Designing a minibinder against a bacterial cysteine dioxygenase

A phenylalanine, set in a surface loop between prolines and other nonpolar residues, was the landmark of this binding site. It belonged to our target, a cysteine dioxygenase from a Desulfobacterales bacterium, or possibly to just one domain of that enzyme. Everything here about structure and binding came from computation, and none of it was measured.

The target sequence: MIIRKPRTYMGHPNQEHIRIFLRELFSIPDPEKIAQKTVSFLSDHPVPLSDFPPFAPLYSRTILYRAENHYEAMAARWSKDAISVIHGHPMFAFYYLLEGELSVECFEKSGNKAVRTDTRIYKPGQYFSMLGIPDTFDNGIHRVSAKKESLSIHIYSDDAMKGQIFTI

The starting binder, 78 residues long: MEVDIDSLDLNPAEKEFLEELREEAEELDLDLSAELGPGRIVYRLTAKDPEDGLTIDVEYPVPPGRKLASDFIKRESR

The two are predicted to dock like this:
Amino acid sequence: MIIRKPRTYMGHPNQEHIRIFLRELFSIPDPEKIAQKTVSFLSDHPVPLSDFPPFAPLYSRTILYRAENHYEAMAARWSKDAISVIHGHPMFAFYYLLEGELSVECFEKSGNKAVRTDTRIYKPGQYFSMLGIPDTFDNGIHRVSAKKESLSIHIYSDDAMKGQIFTI
Amino acid sequence: MEVDIDSLDLNPAEKEFLEELREEAEELDLDLSAELGPGRIVYRLTAKDPEDGLTIDVEYPVPPGRKLASDFIKRESR
């Protein structure tokens, strides 16, 4: 049997601990407990920003685990001043800031447009979670921008790329 | 919608970014693909090793209404 060497660059994963945690977490997902368990785990097992590729001026998302039931987790590395589109999410969304600082504009849907309702600043250790409407992708509409280089961990109940895109 | 990267009609800054991303993908020995969505290009780097699950998405925002590709022609709806 030929044993292939694992990929070792960009924090391609020496992250066995977090993958084992995520596999167990998503085997019987409980949205009310996911945030609490993940916050506790990340407090004890932080991952460094250097494990993930920097793609300035943008941000990247490295998939940490994706379950057959469509729950997925990823690490987002943000260059300073990177900004996302205004987008919604599947039913469950969670994000936790490990390093840096994120500015999050929150929106409510108004027809095909999004109306800003709040702006929040996240610092390391802070997190957001929400449980929205099943089988929709316009939950928790926001636009994220990095005030400095940042690393956040995200969990979604479905493919984040299905999130509805909005304009002002 | 997945698209042929070589068919993208990119401006100079977008081309420069893609070239840097191609160099990074080559250095990391990753496959590079692209998907278009409203207001963005999503570049995806994936491991060549089928036992490796590494996937990295990089979103590049583009102005609304910008025509980036013509490789896909939808049939006119009735």

That landmark was Phe55. In the starting model, Leu21 and Glu24 of the binder's first helix rested against it, while binder Phe17 covered target Pro57 and Leu58. The binder's third strand ran alongside a target strand, pairing its backbone with Arg61 and Ile63. From the second strand, binder Arg40 and Val42 reached target Met161. Each round made one mutation in the current lead, beginning with this design.

Round 1. Aspartate 52 to serine lowered predicted affinity. In a binder loop, Asp52 had only grazed target Arg7. The serine variant could not be placed on the target with confidence, so there were no new contacts to compare. Losing a negative charge near an arginine may have mattered, but that was only a guess. The starting design stayed in the lead.

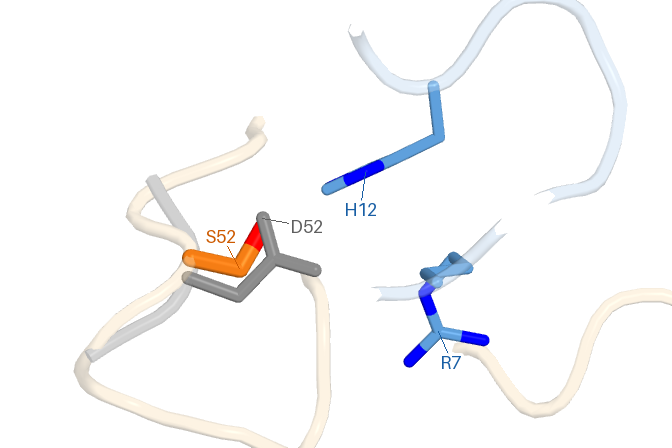
Aspartate 52 to serine near target Arg7 and His12, with the variant overlaid on the earlier pose, the old side chain in gray, the new one in orange and target residues in blue. Throughout, dashed lines are the polar contacts of just the one model drawn; a bond that most other predictions lack is treated as absent in the text.

Round 2. Leucine 28 to arginine left predicted affinity essentially unchanged. Leu28, in the binder's first helix, had packed against target Tyr9 and hydrogen-bonded through its backbone to Arg7. Arginine kept the packing and bonded to Tyr9 instead, while binder Ile56 lost contact with target Thr62. It looked like an even trade, and the mutation was not kept.

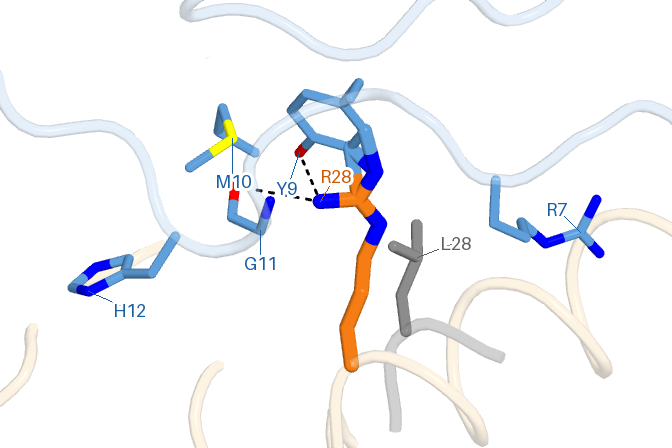
Leucine 28 to arginine, with target Arg7, Tyr9, Met10, Gly11 and His12.

Round 3. Glutamate 20 to arginine gave what was expected to be a stronger binder. The glutamate, also in the first helix, had made no lasting contact with the target. Arginine formed a hydrogen bond to the backbone of target Ala56, next to Phe55. Its length and its ability to donate to a backbone carbonyl, which glutamate ordinarily lacks, probably explained the gain. This variant became the current lead.

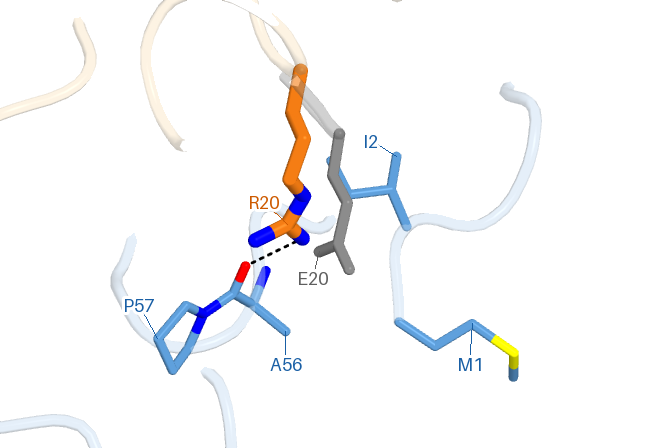
Glutamate 20 to arginine, with target Met1, Ile2, Ala56 and Pro57.

Round 4. With leucine 28 to glutamine, predicted affinity increased sharply. In the model of the current lead, the leucine merely brushed target Arg7. Glutamine hydrogen-bonded to both the backbone and the side chain of target Thr8, and packed against Tyr9. An amide can both donate and accept hydrogen bonds, which seemed to suit this polar stretch of loop. Elsewhere, binder Glu27 gained a salt bridge to target Lys5, and binder Leu45 and Ile56 settled against target Phe55 and Tyr9, respectively. Gln28 was carried forward alongside Arg20.

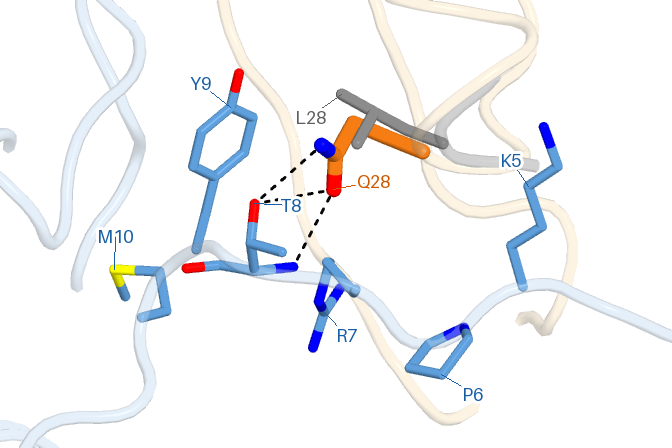
Leucine 28 to glutamine, beside the target loop from Lys5 to Met10.

Round 5. Glutamate 59 to aspartate made no appreciable difference to predicted affinity. On the binder's third strand, Glu59 had a hydrogen bond to target Tyr59 and a salt bridge to Arg61. Aspartate kept both and packed against the tyrosine, while binder Asp57 also paired with Arg61. Either acid apparently had enough reach, and the current lead retained its glutamate.

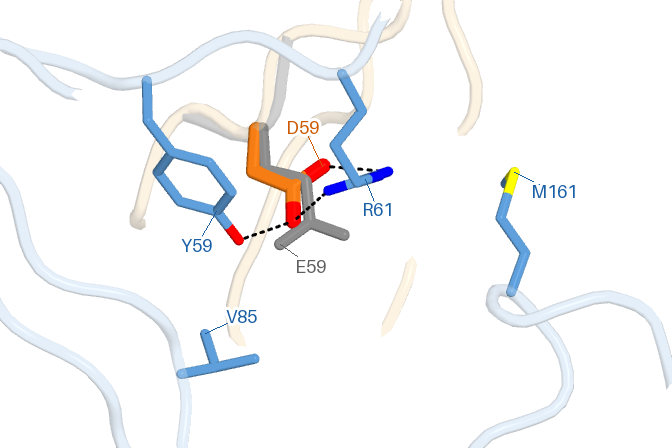
Glutamate 59 to aspartate, with target Tyr59, Arg61, Val85 and Met161.

Round 6. Asparagine 11 to threonine was expected to make a weaker binder. Neither residue at this binder loop position held a steady contact with the target, and the only addition was a salt bridge from binder Asp57 to target Arg66. The contacts did not explain the decline. Asn11 stayed.

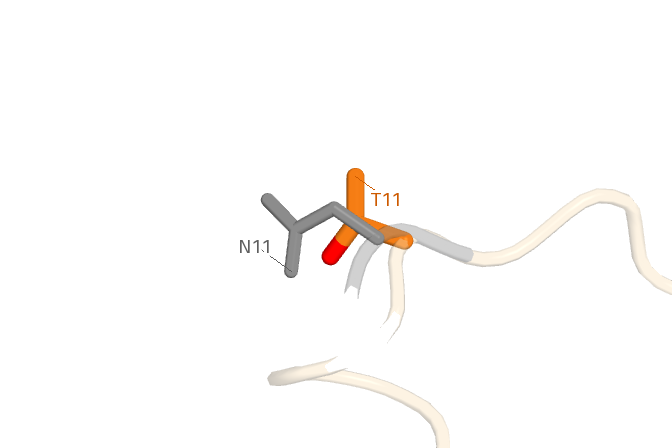
Asparagine 11 to threonine, with no target residue near enough to be drawn.

Round 7. After glutamate 59 to valine, predicted affinity decreased. Valine packed against target Tyr59, but could make neither the hydrogen bond to it nor the salt bridge to Arg61. Binder Asp57 picked up a salt bridge to that arginine and binder Glu24 met target Tyr9, evidently without making up the difference. Since aspartate had been tolerated, the missing carboxylate was the likely cause, and valine was dropped.

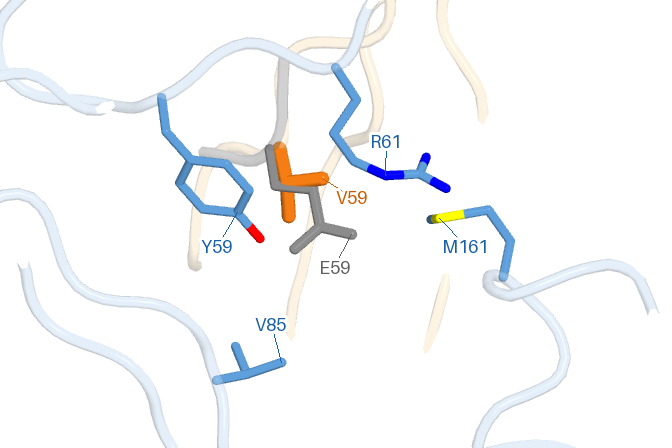
Glutamate 59 to valine, with target Tyr59, Arg61, Val85 and Met161.

Round 8. Threonine 55 to glutamate raised predicted affinity. This residue of the binder's third strand paired its backbone with target Ile63 and packed against it. Glutamate preserved both interactions and added a salt bridge to target Arg66. Binder Arg44 also ceased to sit close to Arg66, so the gain plausibly combined a new attraction with less repulsion. Binder Glu24 and Asp57 gained packing against target Tyr9 and Met161, respectively. Glu55 joined Arg20 and Gln28 in the current lead.

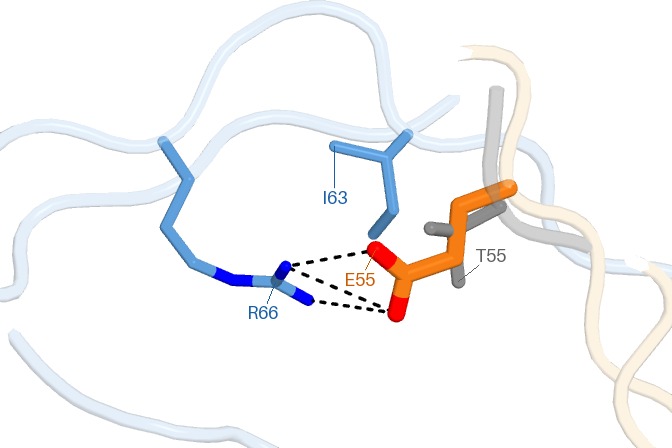
Threonine 55 to glutamate, with target Ile63 and Arg66.

Round 9. Turning glutamine 28 to leucine, the original residue, produced what was expected to be a much weaker binder. Leucine still lay against target Tyr9, but the hydrogen bonds to Thr8 vanished. Binder Glu24 and Ile56 lost their hold on Tyr9 too, suggesting that glutamine helped to seat the whole loop against the binder. The reversal was discarded.

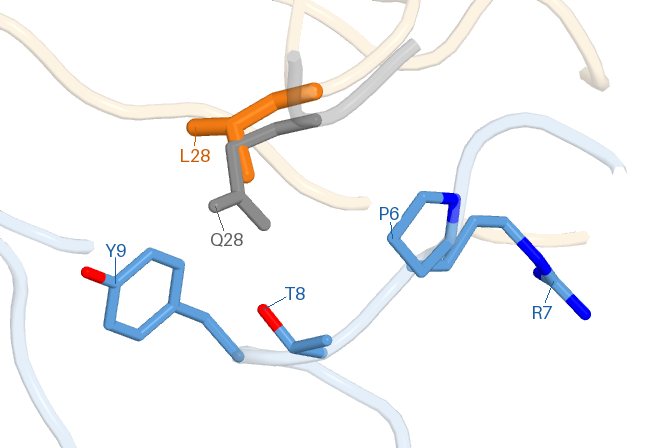
Glutamine 28 to leucine, with target Pro6, Arg7, Thr8 and Tyr9.

Round 10. Glutamine 28 to tyrosine cut predicted affinity steeply. The ring packed against target Tyr9, yet its hydroxyl replaced none of glutamine's bonds to Thr8. Binder Leu54 also slipped off target Arg7, and binder Asp57 off Met161. A polar group apparently needed the right placement to help here, and Gln28 remained.

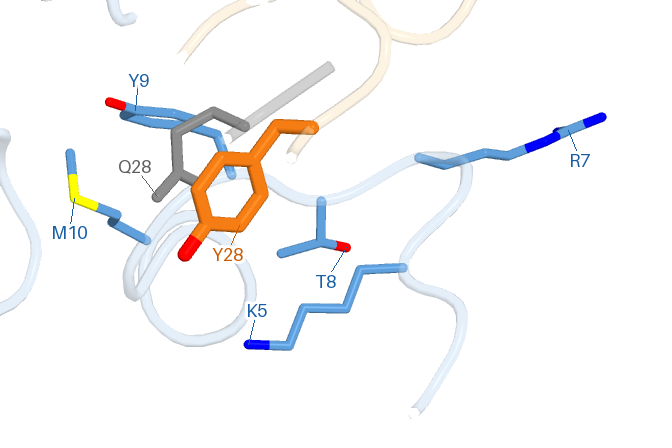
Glutamine 28 to tyrosine, with target Lys5, Arg7, Thr8, Tyr9 and Met10.

Round 11. A large decrease in predicted affinity followed aspartate 52 to proline. In the current lead, this binder loop residue now formed a salt bridge with target Arg7, whereas proline made no steady contact. Farther away, binder Phe17 lost target Phe55 and Leu58, and binder Glu24 stopped packing on Tyr9, although binder Tyr60 and Pro61 gained contacts with target Pro57 and Leu58. Like serine, proline removed the charge, and its rigid backbone may also have reshaped the loop. Asp52 was retained.

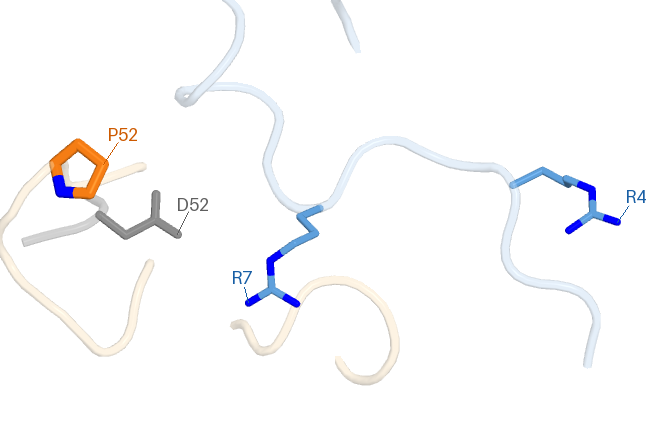
Aspartate 52 to proline, with target Arg4 and Arg7.

Round 12. Glutamate 24 to lysine was expected to yield a far weaker binder. From the first helix, Glu24 had spanned target Tyr9 and Phe55, packing against both and hydrogen-bonding to the tyrosine. Lysine kept only Phe55. A turn along the helix, binder Gln28 lost its bond to the side chain of target Thr8, which suggested that the two binder residues supported each other. A positive charge may also have been unwelcome near this basic target loop. The current lead was unchanged.

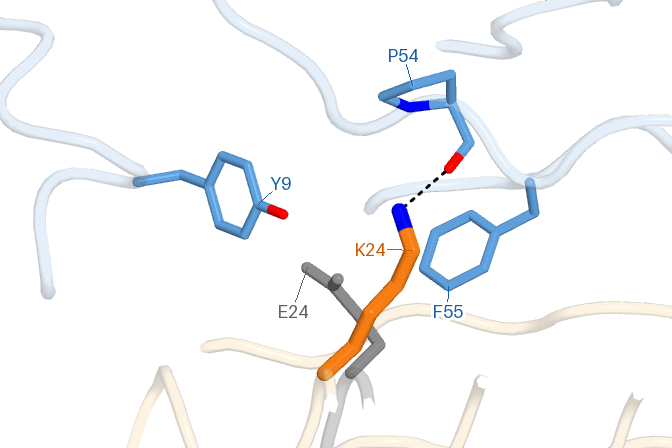
Glutamate 24 to lysine, with target Tyr9, Pro54 and Phe55.

Round 13. With glutamate 55 to aspartate, predicted affinity fell. The shorter acid kept the backbone pairing and packing with target Ile63, and even the salt bridge to Arg66. However, binder Arg44 was again close to Arg66, as it had been with threonine, and binder Asp57 lost target Met161. Glutamate's extra length perhaps allowed the salt bridge while keeping the arginines apart, and it stayed.

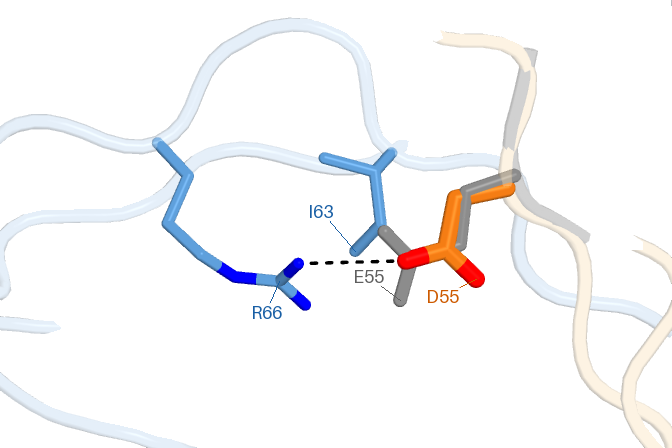
Glutamate 55 to aspartate, with target Ile63 and Arg66.

Round 14. Arginine 44 to glutamate decreased predicted affinity. On the binder's second strand, Arg44 had only skimmed target Met161, and glutamate found no stable partner, not even Arg66. Binder Asp52 gained a backbone hydrogen bond with target His12, but binder Leu45 lost Phe55 and binder Asp57 lost Met161. The arginine may have been supporting the neighbouring acidic strand, though the contacts left the cause unclear. Arg44 was kept.

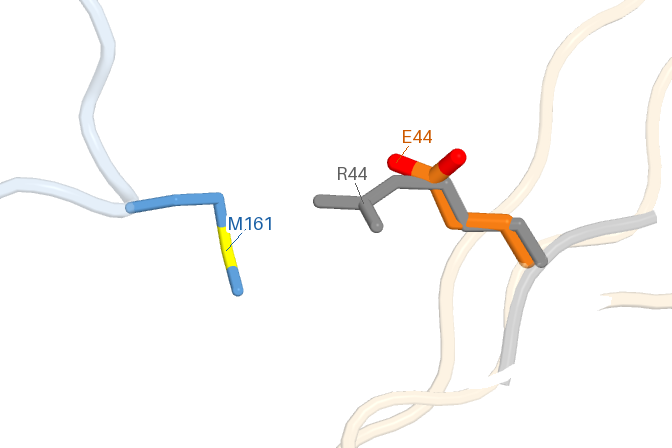
Arginine 44 to glutamate, with target Met161.

Round 15. Glutamate 59 to alanine brought a large drop in predicted affinity. In the current lead, the glutamate packed against target Arg61 and Met161 and formed a salt bridge with the arginine. Alanine scarcely reached target Leu58 and Tyr59, and binder Glu24 and Gln28 lost part of their grip on the distant Thr8 and Tyr9. Lacking both the charge of the acids and the bulk of valine, alanine probably had little to offer. It was set aside.

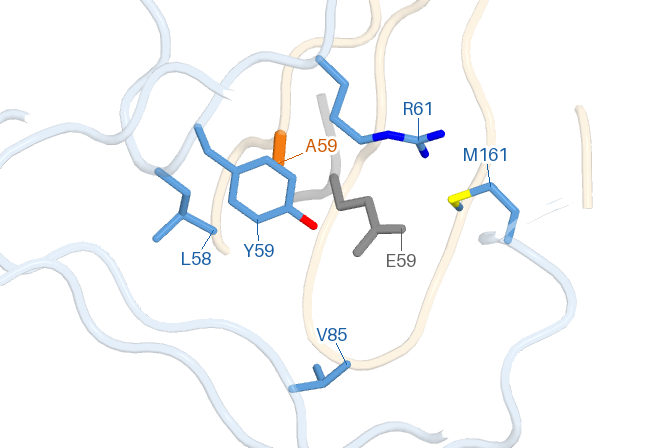
Glutamate 59 to alanine, with target Leu58, Tyr59, Arg61, Val85 and Met161.

Round 16. The glutamine 28 to arginine variant was expected to be a much weaker binder. Arginine packed against target Tyr9 and bonded to its backbone, but gave up Thr8, while binder Glu24 and Ile56 lost Tyr9. This fitted round 2, where arginine had merely matched leucine. Of the residues tried here, only glutamine engaged Thr8, the likeliest source of its advantage, and it was retained.

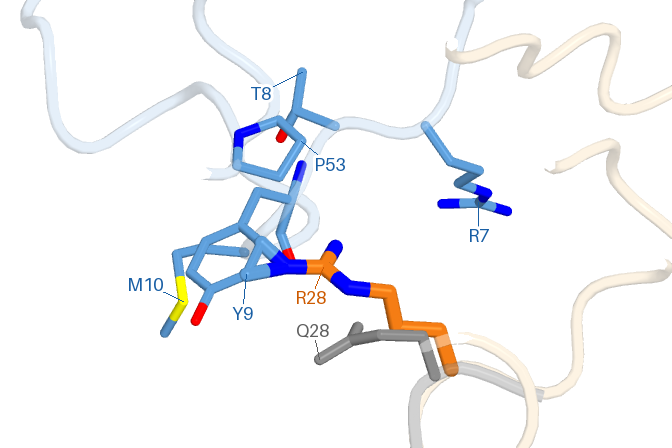
Glutamine 28 to arginine, with target Arg7, Thr8, Tyr9, Met10 and Pro53.

The best design overall was the one from round 8, combining glutamate 20 to arginine, leucine 28 to glutamine and threonine 55 to glutamate. Its interface was modelled with confidence, and it was expected to be a far stronger binder than the starting design.

The final sequence: MEVDIDSLDLNPAEKEFLERLREEAEEQDLDLSAELGPGRIVYRLTAKDPEDGLEIDVEYPVPPGRKLASDFIKRESR

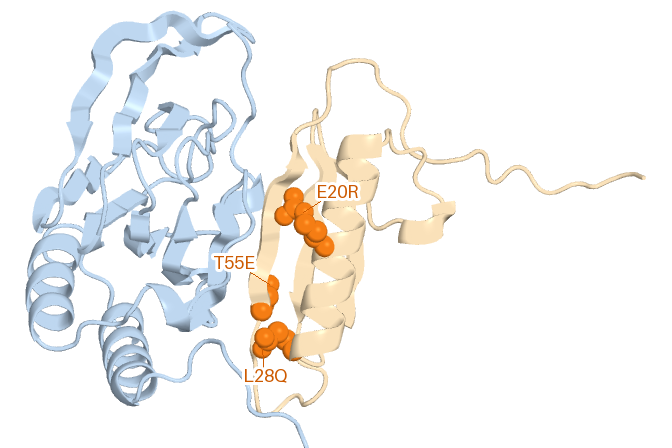
The whole final complex, with the target in pale blue, the binder in pale orange and the side chains that differ from the start as orange spheres.

So what did this target want? The predictions favored precisely placed polar groups around a nonpolar centre. That centre, target Phe55, Pro57 and Leu58, was covered by binder Phe17, Leu21, Leu45, Val58 and Tyr60, although none of these was varied. On the binder's helix, the models preferred arginine at 20 for the backbone of target Ala56, glutamate at 24 for Tyr9, and above all glutamine at 28 for Thr8. Along the paired strand and the loop before it, they favored acids facing the target's arginines: aspartate at 52 for Arg7, the longer glutamate at 55 for Arg66, and either acid at 59 for Arg61.

The predictions argued against removing those acids, shortening the one at 55, or replacing Gln28 with residues that touched Tyr9 but missed Thr8. They also disfavored reversing the charge at 24 or 44 and putting threonine at 11, so even positions with little target contact were not free to change.